# A minibinder on the surface of a bacterial HAD-superfamily hydrolase

The target is a bacterial hydrolase of the HAD superfamily, subfamily IA, and the binder is a helical protein of 66 residues.

Target sequence: MNNFQAVIFDMDGTLIDSMQLWRNVDREFLHTRGLIVPPDLFAELPQGNSFIQTAQYFKDRFGLPDSPESIMQEWTKMVSKHYETDIMLKPGAVELLSCLQEKGIKIGLGTSNSLELAKKVLIRNSVWQYFQCAVTGDINLKGKPYPDIYLLAAERLEEKPENCLVIEDTLTGVQAGKSAGMTVFAIYDEDSSDQHSLIKEIVDGFYWDFKSLAEDLFRTWK

Starting binder: MITAEDVIRIVNEFDGPDYARNAFERLAEEFGVHAELEAAAERRAERFGVDRGVAIQILIVALVRQ

This is the structural model for those sequences.
Amino acid sequence: MNNFQAVIFDMDGTLIDSMQLWRNVDREFLHTRGLIVPPDLFAELPQGNSFIQTAQYFKDRFGLPDSPESIMQEWTKMVSKHYETDIMLKPGAVELLSCLQEKGIKIGLGTSNSLELAKKVLIRNSVWQYFQCAVTGDINLKGKPYPDIYLLAAERLEEKPENCLVIEDTLTGVQAGKSAGMTVFAIYDEDSSDQHSLIKEIVDGFYWDFKSLAEDLFRTWK
Amino acid sequence: MITAEDVIRIVNEFDGPDYARNAFERLAEEFGVHAELEAAAERRAERFGVDRGVAIQILIVALVRQ
Repeated sequence: MNNFQAVIFDMDGTLIDSMQLWRNVDREFLHTRGLIVPPDLFAELPQGNSFIQTAQYFKDRFGLPDSPESIMQEWTKMVSKHYETDIMLKPGAVELLSCLQEKGIKIGLGTSNSLELAKKVLIRNSVWQYFQCAVTGDINLKGKPYPDIYLLAAERLEEKPENCLVIEDTLTGVQAGKSAGMTVFAIYDEDSSDQHSLIKEIVDGFYWDFKSLAEDLFRTWK
Repeated sequence: MITAEDVIRIVNEFDGPDYARNAFERLAEEFGVHAELEAAAERRAERFGVDRGVAIQILIVALVRQ
């Protein structure tokens, strides 16, 4: 029986179809330097890497003169244009947000991304006003799979973790929500497809789209 | 009073599943506020219906965000 008082959304790969954008940014970043993305680029990254650790990995792997901070700034700039102009919500997300608001369920955001980028994309998609709380990567918290981002969201929403639902798309994100003592639903994202078997072992529901997620969520709602 | 900068500095010295407990203990020692921090953790345990470990983690993340 679902009786959640709050739903906390991840953003990239969950609300927005942005993971391919980040892959393209990596490709473009390397290509402007005369490099190609090796087949094993992401196989060698430790799981759960922070943004800066990924930048350090790129620096070391490719012998780049750039500082990790400079790499991060360049990546952010490349993504920011797309967040302002052409990144869309996944189908069914707007309907879910509207239904949650109508039912008086609190809505939060828990993203590793910056507040600036989150606002740009969510305002552009006319959904920023739904979010009563946004915990973002600007806050100096331990990153996913630590539960910190979701625990802070619950604290700000003034809800017990047991009354919160997290919606996520990655193994590290799902692990963060479960570690917070929350119910976790996973939404399909192509970029994490190699993790689906592991994700299914720990989530409370796995959904291919927001329509089926919403139908299941509200069918059992009390 | 403990500032967000103090908390961030101390939190950044620890990693792993026990980081918040370690940061909590270090803050209590450094600032001489064991009773105050324990009371704040107990209030969160009651308010959020969680055990002491999770309550400490909620407290630490809330202090970072101030």

All the structures and outcomes here are computed predictions, and none has been checked by experiment.

The starting design sits on a helical stretch of the target and the loops on either side of it. The binder's helix 4 lays Q57, I58, V61, V64 and R65 across a patch that includes the target's L141, P147, L151 and L152. Binder residues Q57 and Y19 both hydrogen-bond to the target's D148.

On one flank, the target's K142 forms hydrogen bonds with the backbone of binder residues V11 and F14, and a salt bridge with D15. On the other, the binder's F48 lies against the target's E155, E158 and E159, while V50 meets the target's P161.

Each trial makes one or two replacements in the parent, meaning the best design up to that point, and is compared with it.

## Helices 3 and 4 at the target surface

Trial 1 replaces F with Y at position 48, and the variant should bind the target far less tightly than the parent. In helix 3, the binder's F48 rests against the target's E155, E158 and E159. Tyrosine keeps E155 and E159 but trades E158 for P161. The added hydroxyl may be hard to accommodate, although this modest shift hardly explains so large a loss. F48 stays.

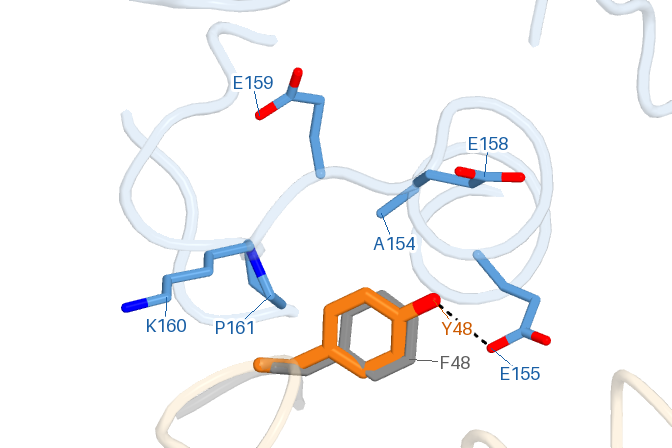
F to Y at position 48 near target A154, E155, E158, E159, K160 and P161, with the old side chain gray, the new one orange and the target's residues blue. In every panel, a dashed line is a polar contact in that particular model; the text goes by what most predictions agree on, which may be fewer bonds.

Trial 2 changes Q to F at position 57. Set against the parent, this variant is predicted to be a much weaker binder. Glutamine, in helix 4, touches the target's P147 and L151 and hydrogen-bonds to D148. With phenylalanine, the binder cannot be placed reliably on the target. The ring has no polar atom to offer D148, which may leave that carboxylate covered and short of a partner. The replacement is dropped.

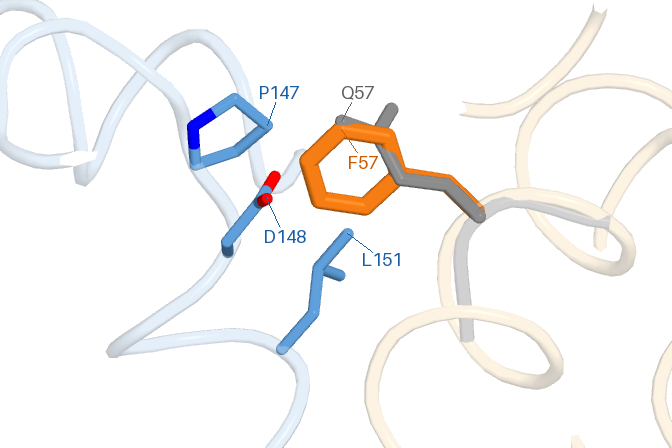
Q to F at position 57, laid onto the parent's pose, with target P147, D148 and L151.

Trial 3 tries Q to H at position 57, and the variant ranks above the parent for predicted binding. Histidine keeps both the contacts with the target's P147 and L151 and the hydrogen bond to D148, so the gain does not come from a new partner. Perhaps its flat, less flexible side chain fits the same space better. The contrast with phenylalanine suggests that a ring is welcome here provided it can hydrogen-bond. H57 joins the parent.

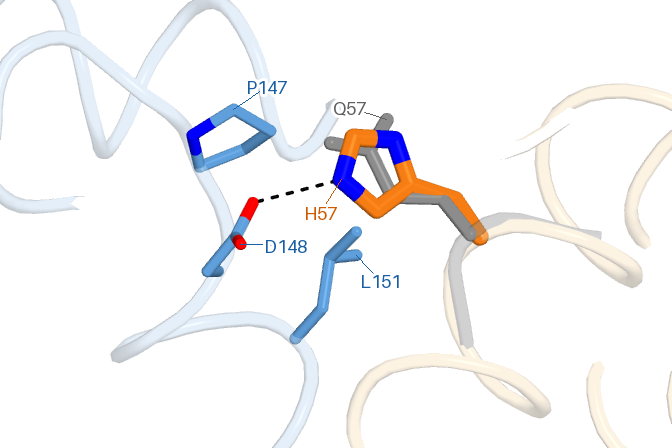
Q to H at position 57, with target P147, D148 and L151.

## The helical scaffold and the patch around D148

Trial 4, A to P at position 35, brings a large loss of predicted affinity. The binder's A35 lies in helix 3 and has no lasting contact with the target, yet the proline variant has no dependable bound position. Proline lacks the backbone NH that helical hydrogen bonding uses, so the likely cause is damage to the binder's own fold. Alanine is kept.

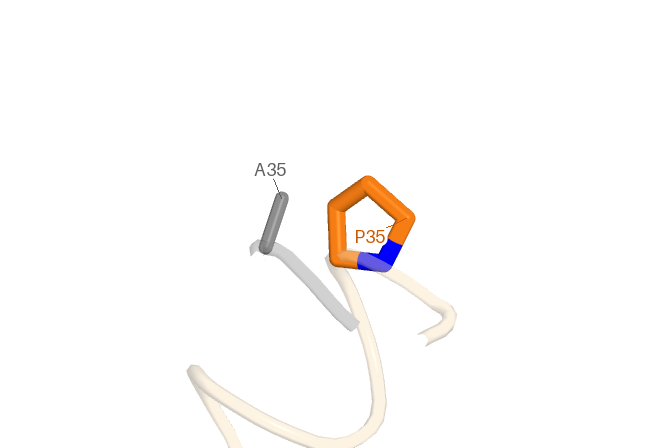
A to P at position 35, with no target residue near enough to draw.

In trial 5, with Y to W at position 19, the binder's modelled hold on the target loosens sharply. From helix 2, tyrosine lies against the target's K142, Y146 and D148 and hydrogen-bonds to D148. The tryptophan variant settles into no clear binding arrangement. Tryptophan can donate a hydrogen bond too, but from a different place on a wider ring, so it probably cannot reproduce tyrosine's fit. Y19 remains.

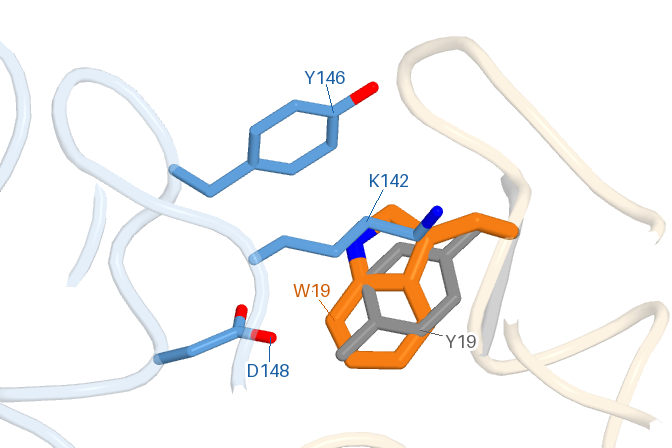
Y to W at position 19, laid onto the parent's pose, with target K142, Y146 and D148.

Trial 6 introduces V to D at position 61, and with it the binder is expected to fall far short of the parent. This valine in helix 4 nestles among the target's L141, D148, L151 and L152. With aspartate, the binder's placement becomes uncertain. Burying a charge among leucines costs it its surrounding water, and the target's D148 would repel it as well, which together could account for the result. The parent keeps valine.

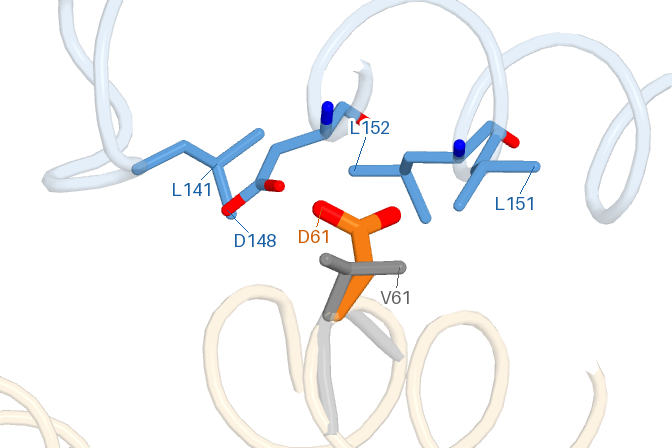
V to D at position 61, laid onto the parent's pose, with target L141, D148, L151 and L152.

## The flanks at K142 and E158

Trial 7 combines D to W at position 15 with A to V at position 62, and the variant should bind much less tightly than the parent. In the loop after helix 1, D15 forms a salt bridge with the target's K142. Tryptophan gives this up and leans on K142 and Y146 instead. In helix 4, valine touches the target's E155 just as alanine does, and the binder's V64 gains a contact with the target's N140. The lost salt bridge is a plausible cause, but this trial cannot separate the replacements. Neither is kept.

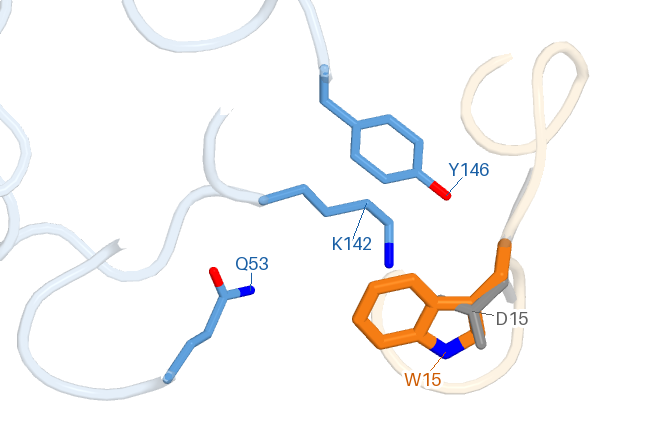
D to W at position 15, with target Q53, K142 and Y146.

Trial 8 replaces R with K at position 47. Compared with the parent, the variant is a stronger binder in the prediction. Arginine, in helix 3, only grazes the target's E155 and K160, whereas lysine lies along E158 and forms a salt bridge with it. Both side chains are positive, so the benefit seems to come from where the charge ends up. K47 is carried forward.

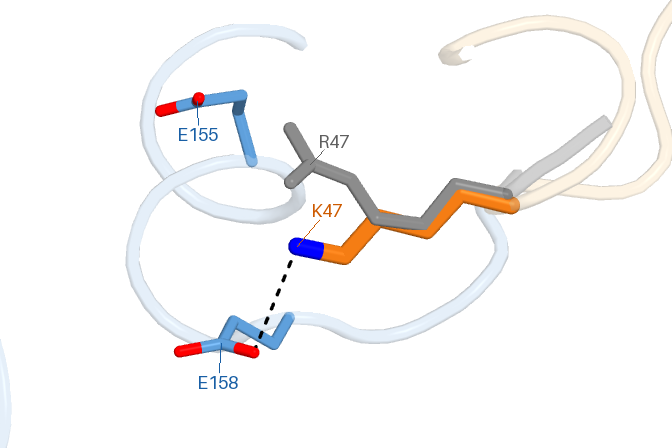
R to K at position 47, with target E155 and E158.

Trial 9 makes the replacement R to P at position 21, and the variant ranks far below the parent for computed binding. The binder's R21 has no persistent target contact, but with proline no reliable complex emerges. Position 21 lies in helix 2, close to Y19, so a distorted backbone could displace that residue and the loop before it. R21 stays.

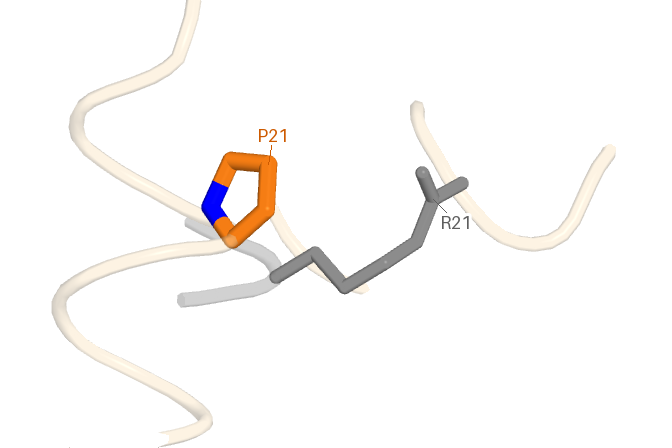
R to P at position 21, with no target residue near enough to draw.

In trial 10, K to L at position 47 gives a loss of predicted affinity. Lysine's contact and salt bridge with the target's E158 disappear, and leucine merely brushes K160. Of the side chains tried here, only lysine pairs with E158, which supports the inference that this pairing is what helps. K47 is retained.

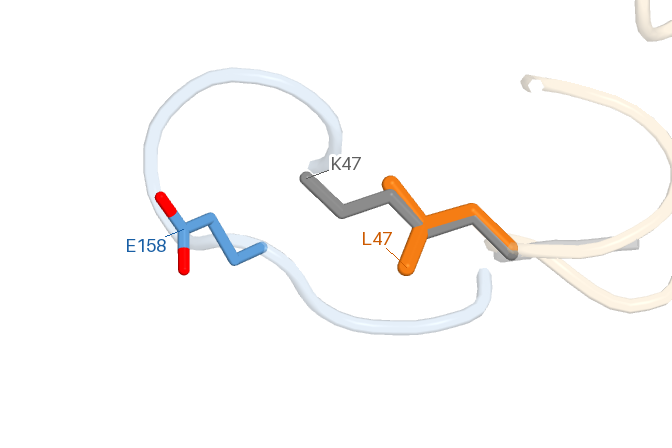
K to L at position 47, with target E158.

Trial 11 changes D to Y at position 15, and the predicted hold on the target becomes much looser. The salt bridge to the target's K142 is gone, and tyrosine makes only glancing contact with K142 and Y146. This time there is no second replacement, so a change at position 15 is enough to cause a large loss. Together with the tryptophan variant, it suggests that an aromatic ring cannot stand in for the negative charge. D15 stays.

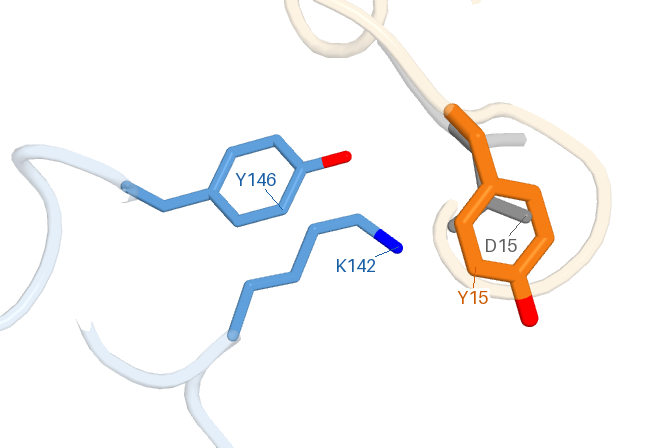
D to Y at position 15, with target K142 and Y146.

## The corner between E155 and P161

Trial 12 introduces V to I at position 50, and the binder is then expected to perform far worse than the parent. Valine sits in the loop between helices 3 and 4, against the target's P161. Isoleucine is only one carbon larger, yet the variant has no trustworthy position on the target. The space may be tight or the loop sensitive to shape, but the contacts do not settle the matter. Valine is kept.

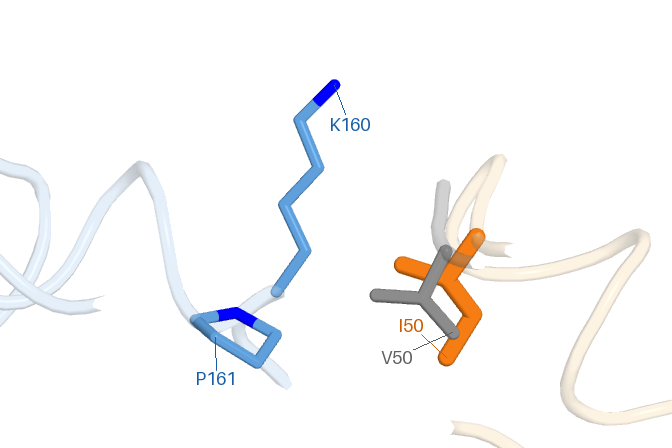
V to I at position 50, laid onto the parent's pose, with target K160 and P161.

Trial 13 pairs R to H at position 44 with V to P at position 50, and this variant should bind far more weakly than the parent. In the parent, R44 reaches from helix 3 to form a salt bridge with the target's E155, while V50 touches P161. Neither new residue keeps a stable target contact, although the binder's I58 now reaches P161. Either loss could matter, and proline may also reshape the loop, so the cause cannot be assigned to one position. Both replacements are dropped.

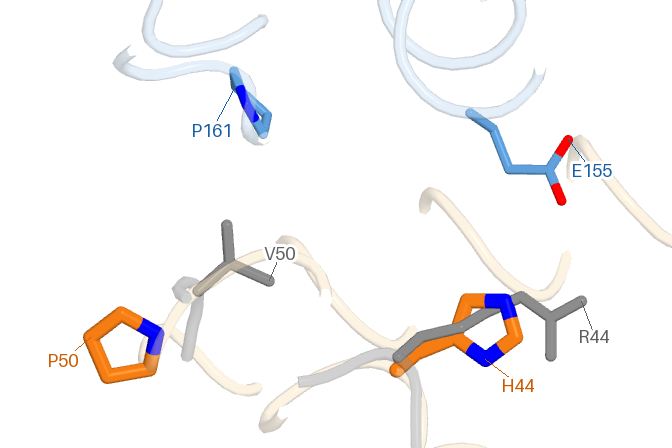
R to H at position 44 and V to P at position 50, with target E155 and P161.

Trial 14 replaces F with L at position 48. Beside the parent, the variant is predicted to be a far weaker binder. In this parent, phenylalanine spans the target's E155, E158, E159 and P161. Leucine reaches only E158, and the binder's V61 also loses touch with the target's L151. Glutamates have nonpolar stems that a flat ring can cover, and leucine seems too small to do so. Since tyrosine also fares poorly, the site appears to favor a ring without an added hydroxyl. F48 remains.

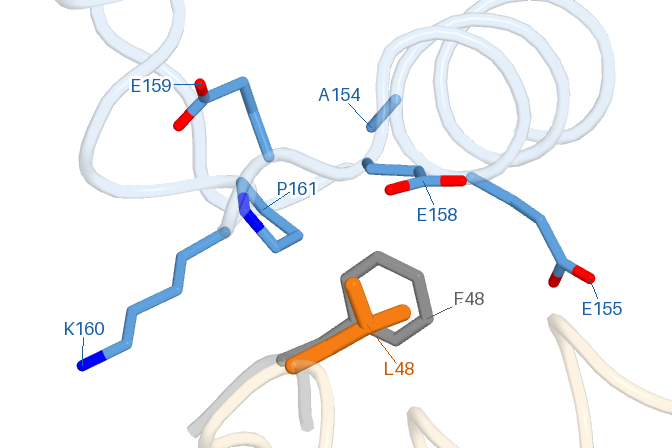
F to L at position 48, with target A154, E155, E158, E159, K160 and P161.

## Helices 1 and 4 beside the target's loop and leucines

Trial 15 tries V to I at position 11, and the variant ranks below the parent for predicted binding. Both residues hydrogen-bond from the backbone of helix 1 to the target's K142, so the contacts do not explain the decline. The extra carbon may disturb the local packing. V11 stays.

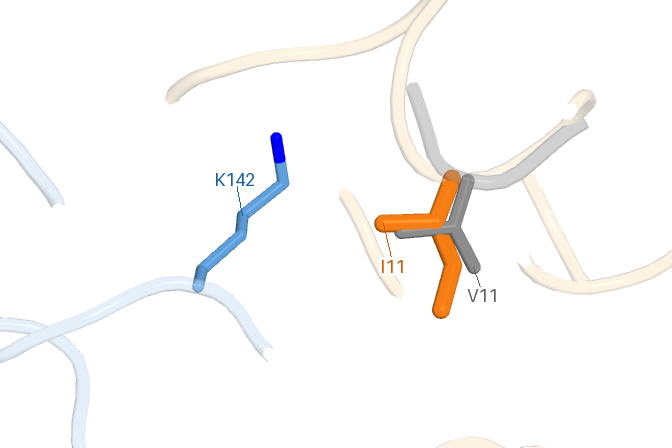
V to I at position 11, with target K142.

Trial 16 combines I to M at position 58 with R to S at position 65, for a gain in predicted affinity. Both lie in helix 4. Methionine keeps isoleucine's contacts with the target's L151 and E155. The binder's R65 presses against the target's R156, putting positive charges close together, whereas serine removes that encounter and touches L152. Relief of repulsion is a reasonable explanation, and flexible methionine may also fit better, but neither replacement is tested alone. Both enter the parent.

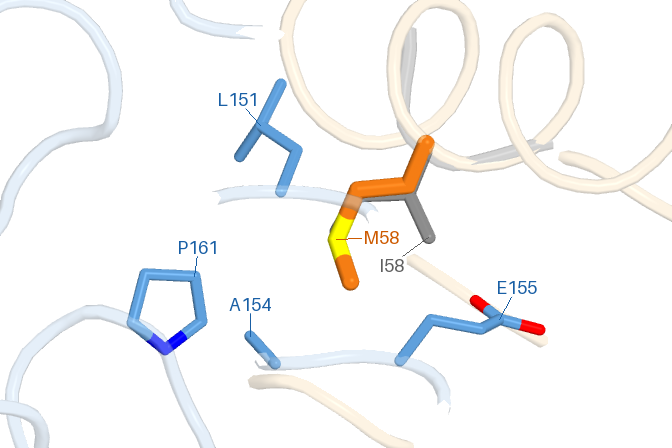
I to M at position 58, with target L151, A154, E155 and P161.

In trial 17, with V to Y at position 61, the modelled hold on the target weakens greatly. Tyrosine keeps valine's contacts with the target's L141, D148 and L152, loses L151, and hydrogen-bonds to the backbone of K142. Elsewhere, the binder's I8 and V11 gain contact with L141, and its N12 hydrogen-bonds to the backbone of N140, while S65 loses L152. These scattered changes suggest that the large ring shifts the binder in its seat, at a cost the new contacts do not repay. V61 is kept.

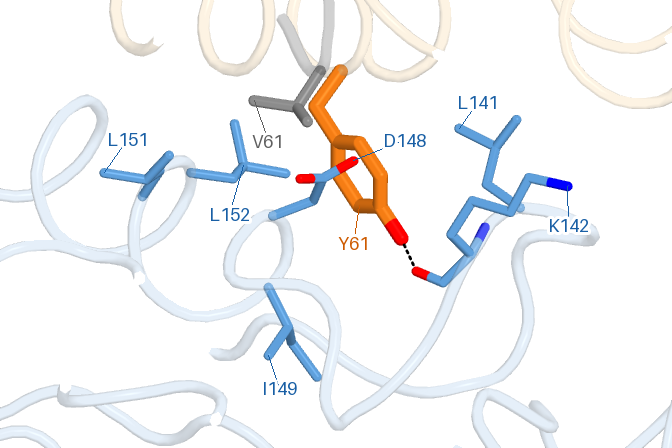
V to Y at position 61, with target L141, K142, D148, I149, L151 and L152.

## The assembled interface

The best design overall is the one from trial 16. It carries Q to H at position 57, R to K at position 47, I to M at position 58 and R to S at position 65. It is predicted to bind far better than the starting design, and its interface is modelled with confidence.

Final binder: MITAEDVIRIVNEFDGPDYARNAFERLAEEFGVHAELEAAAERRAEKFGVDRGVAIHMLIVALVSQ

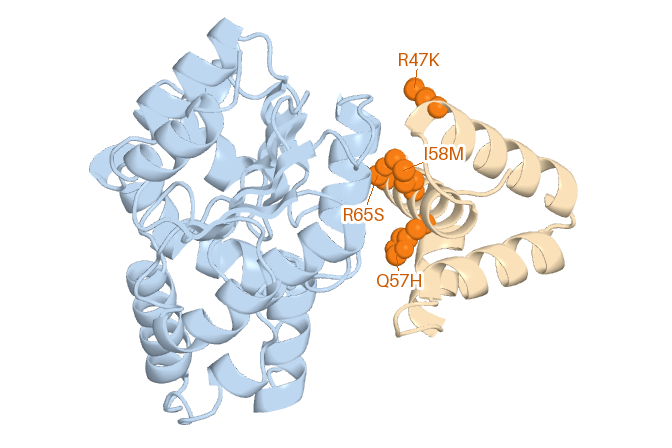
The whole final complex, with the target pale blue, the binder pale orange and the side chains that differ from the start as orange spheres.

At the centre of the interface, the predictions favor a small hydrophobic side chain at binder position 61, where valine fits among the target's leucines. Around it, the target's D148 is best served by hydrogen-bonding rings of the right shape, tyrosine at binder position 19 and histidine at 57. M58 and S65 are favored as a pair.

On the K142 flank, the predictions favor aspartate at binder position 15 and valine at 11, with the backbone hydrogen bonds preserved. On the acidic flank, they favor phenylalanine at 48, valine at 50 and a lysine at 47 that reaches the target's E158. The binder's R44 pairs with E155, although its own contribution is not isolated.

The predictions argue against charge or bulk at position 61, a ring unable to hydrogen-bond at 57, aromatic residues at 15 and proline at helical positions 21 and 35. A positive charge near the target's R156 may also be worth avoiding. Even conservative replacements at 11, 19, 48 and 50 lower predicted binding, so this target appears to need a close match in shape as well as chemistry.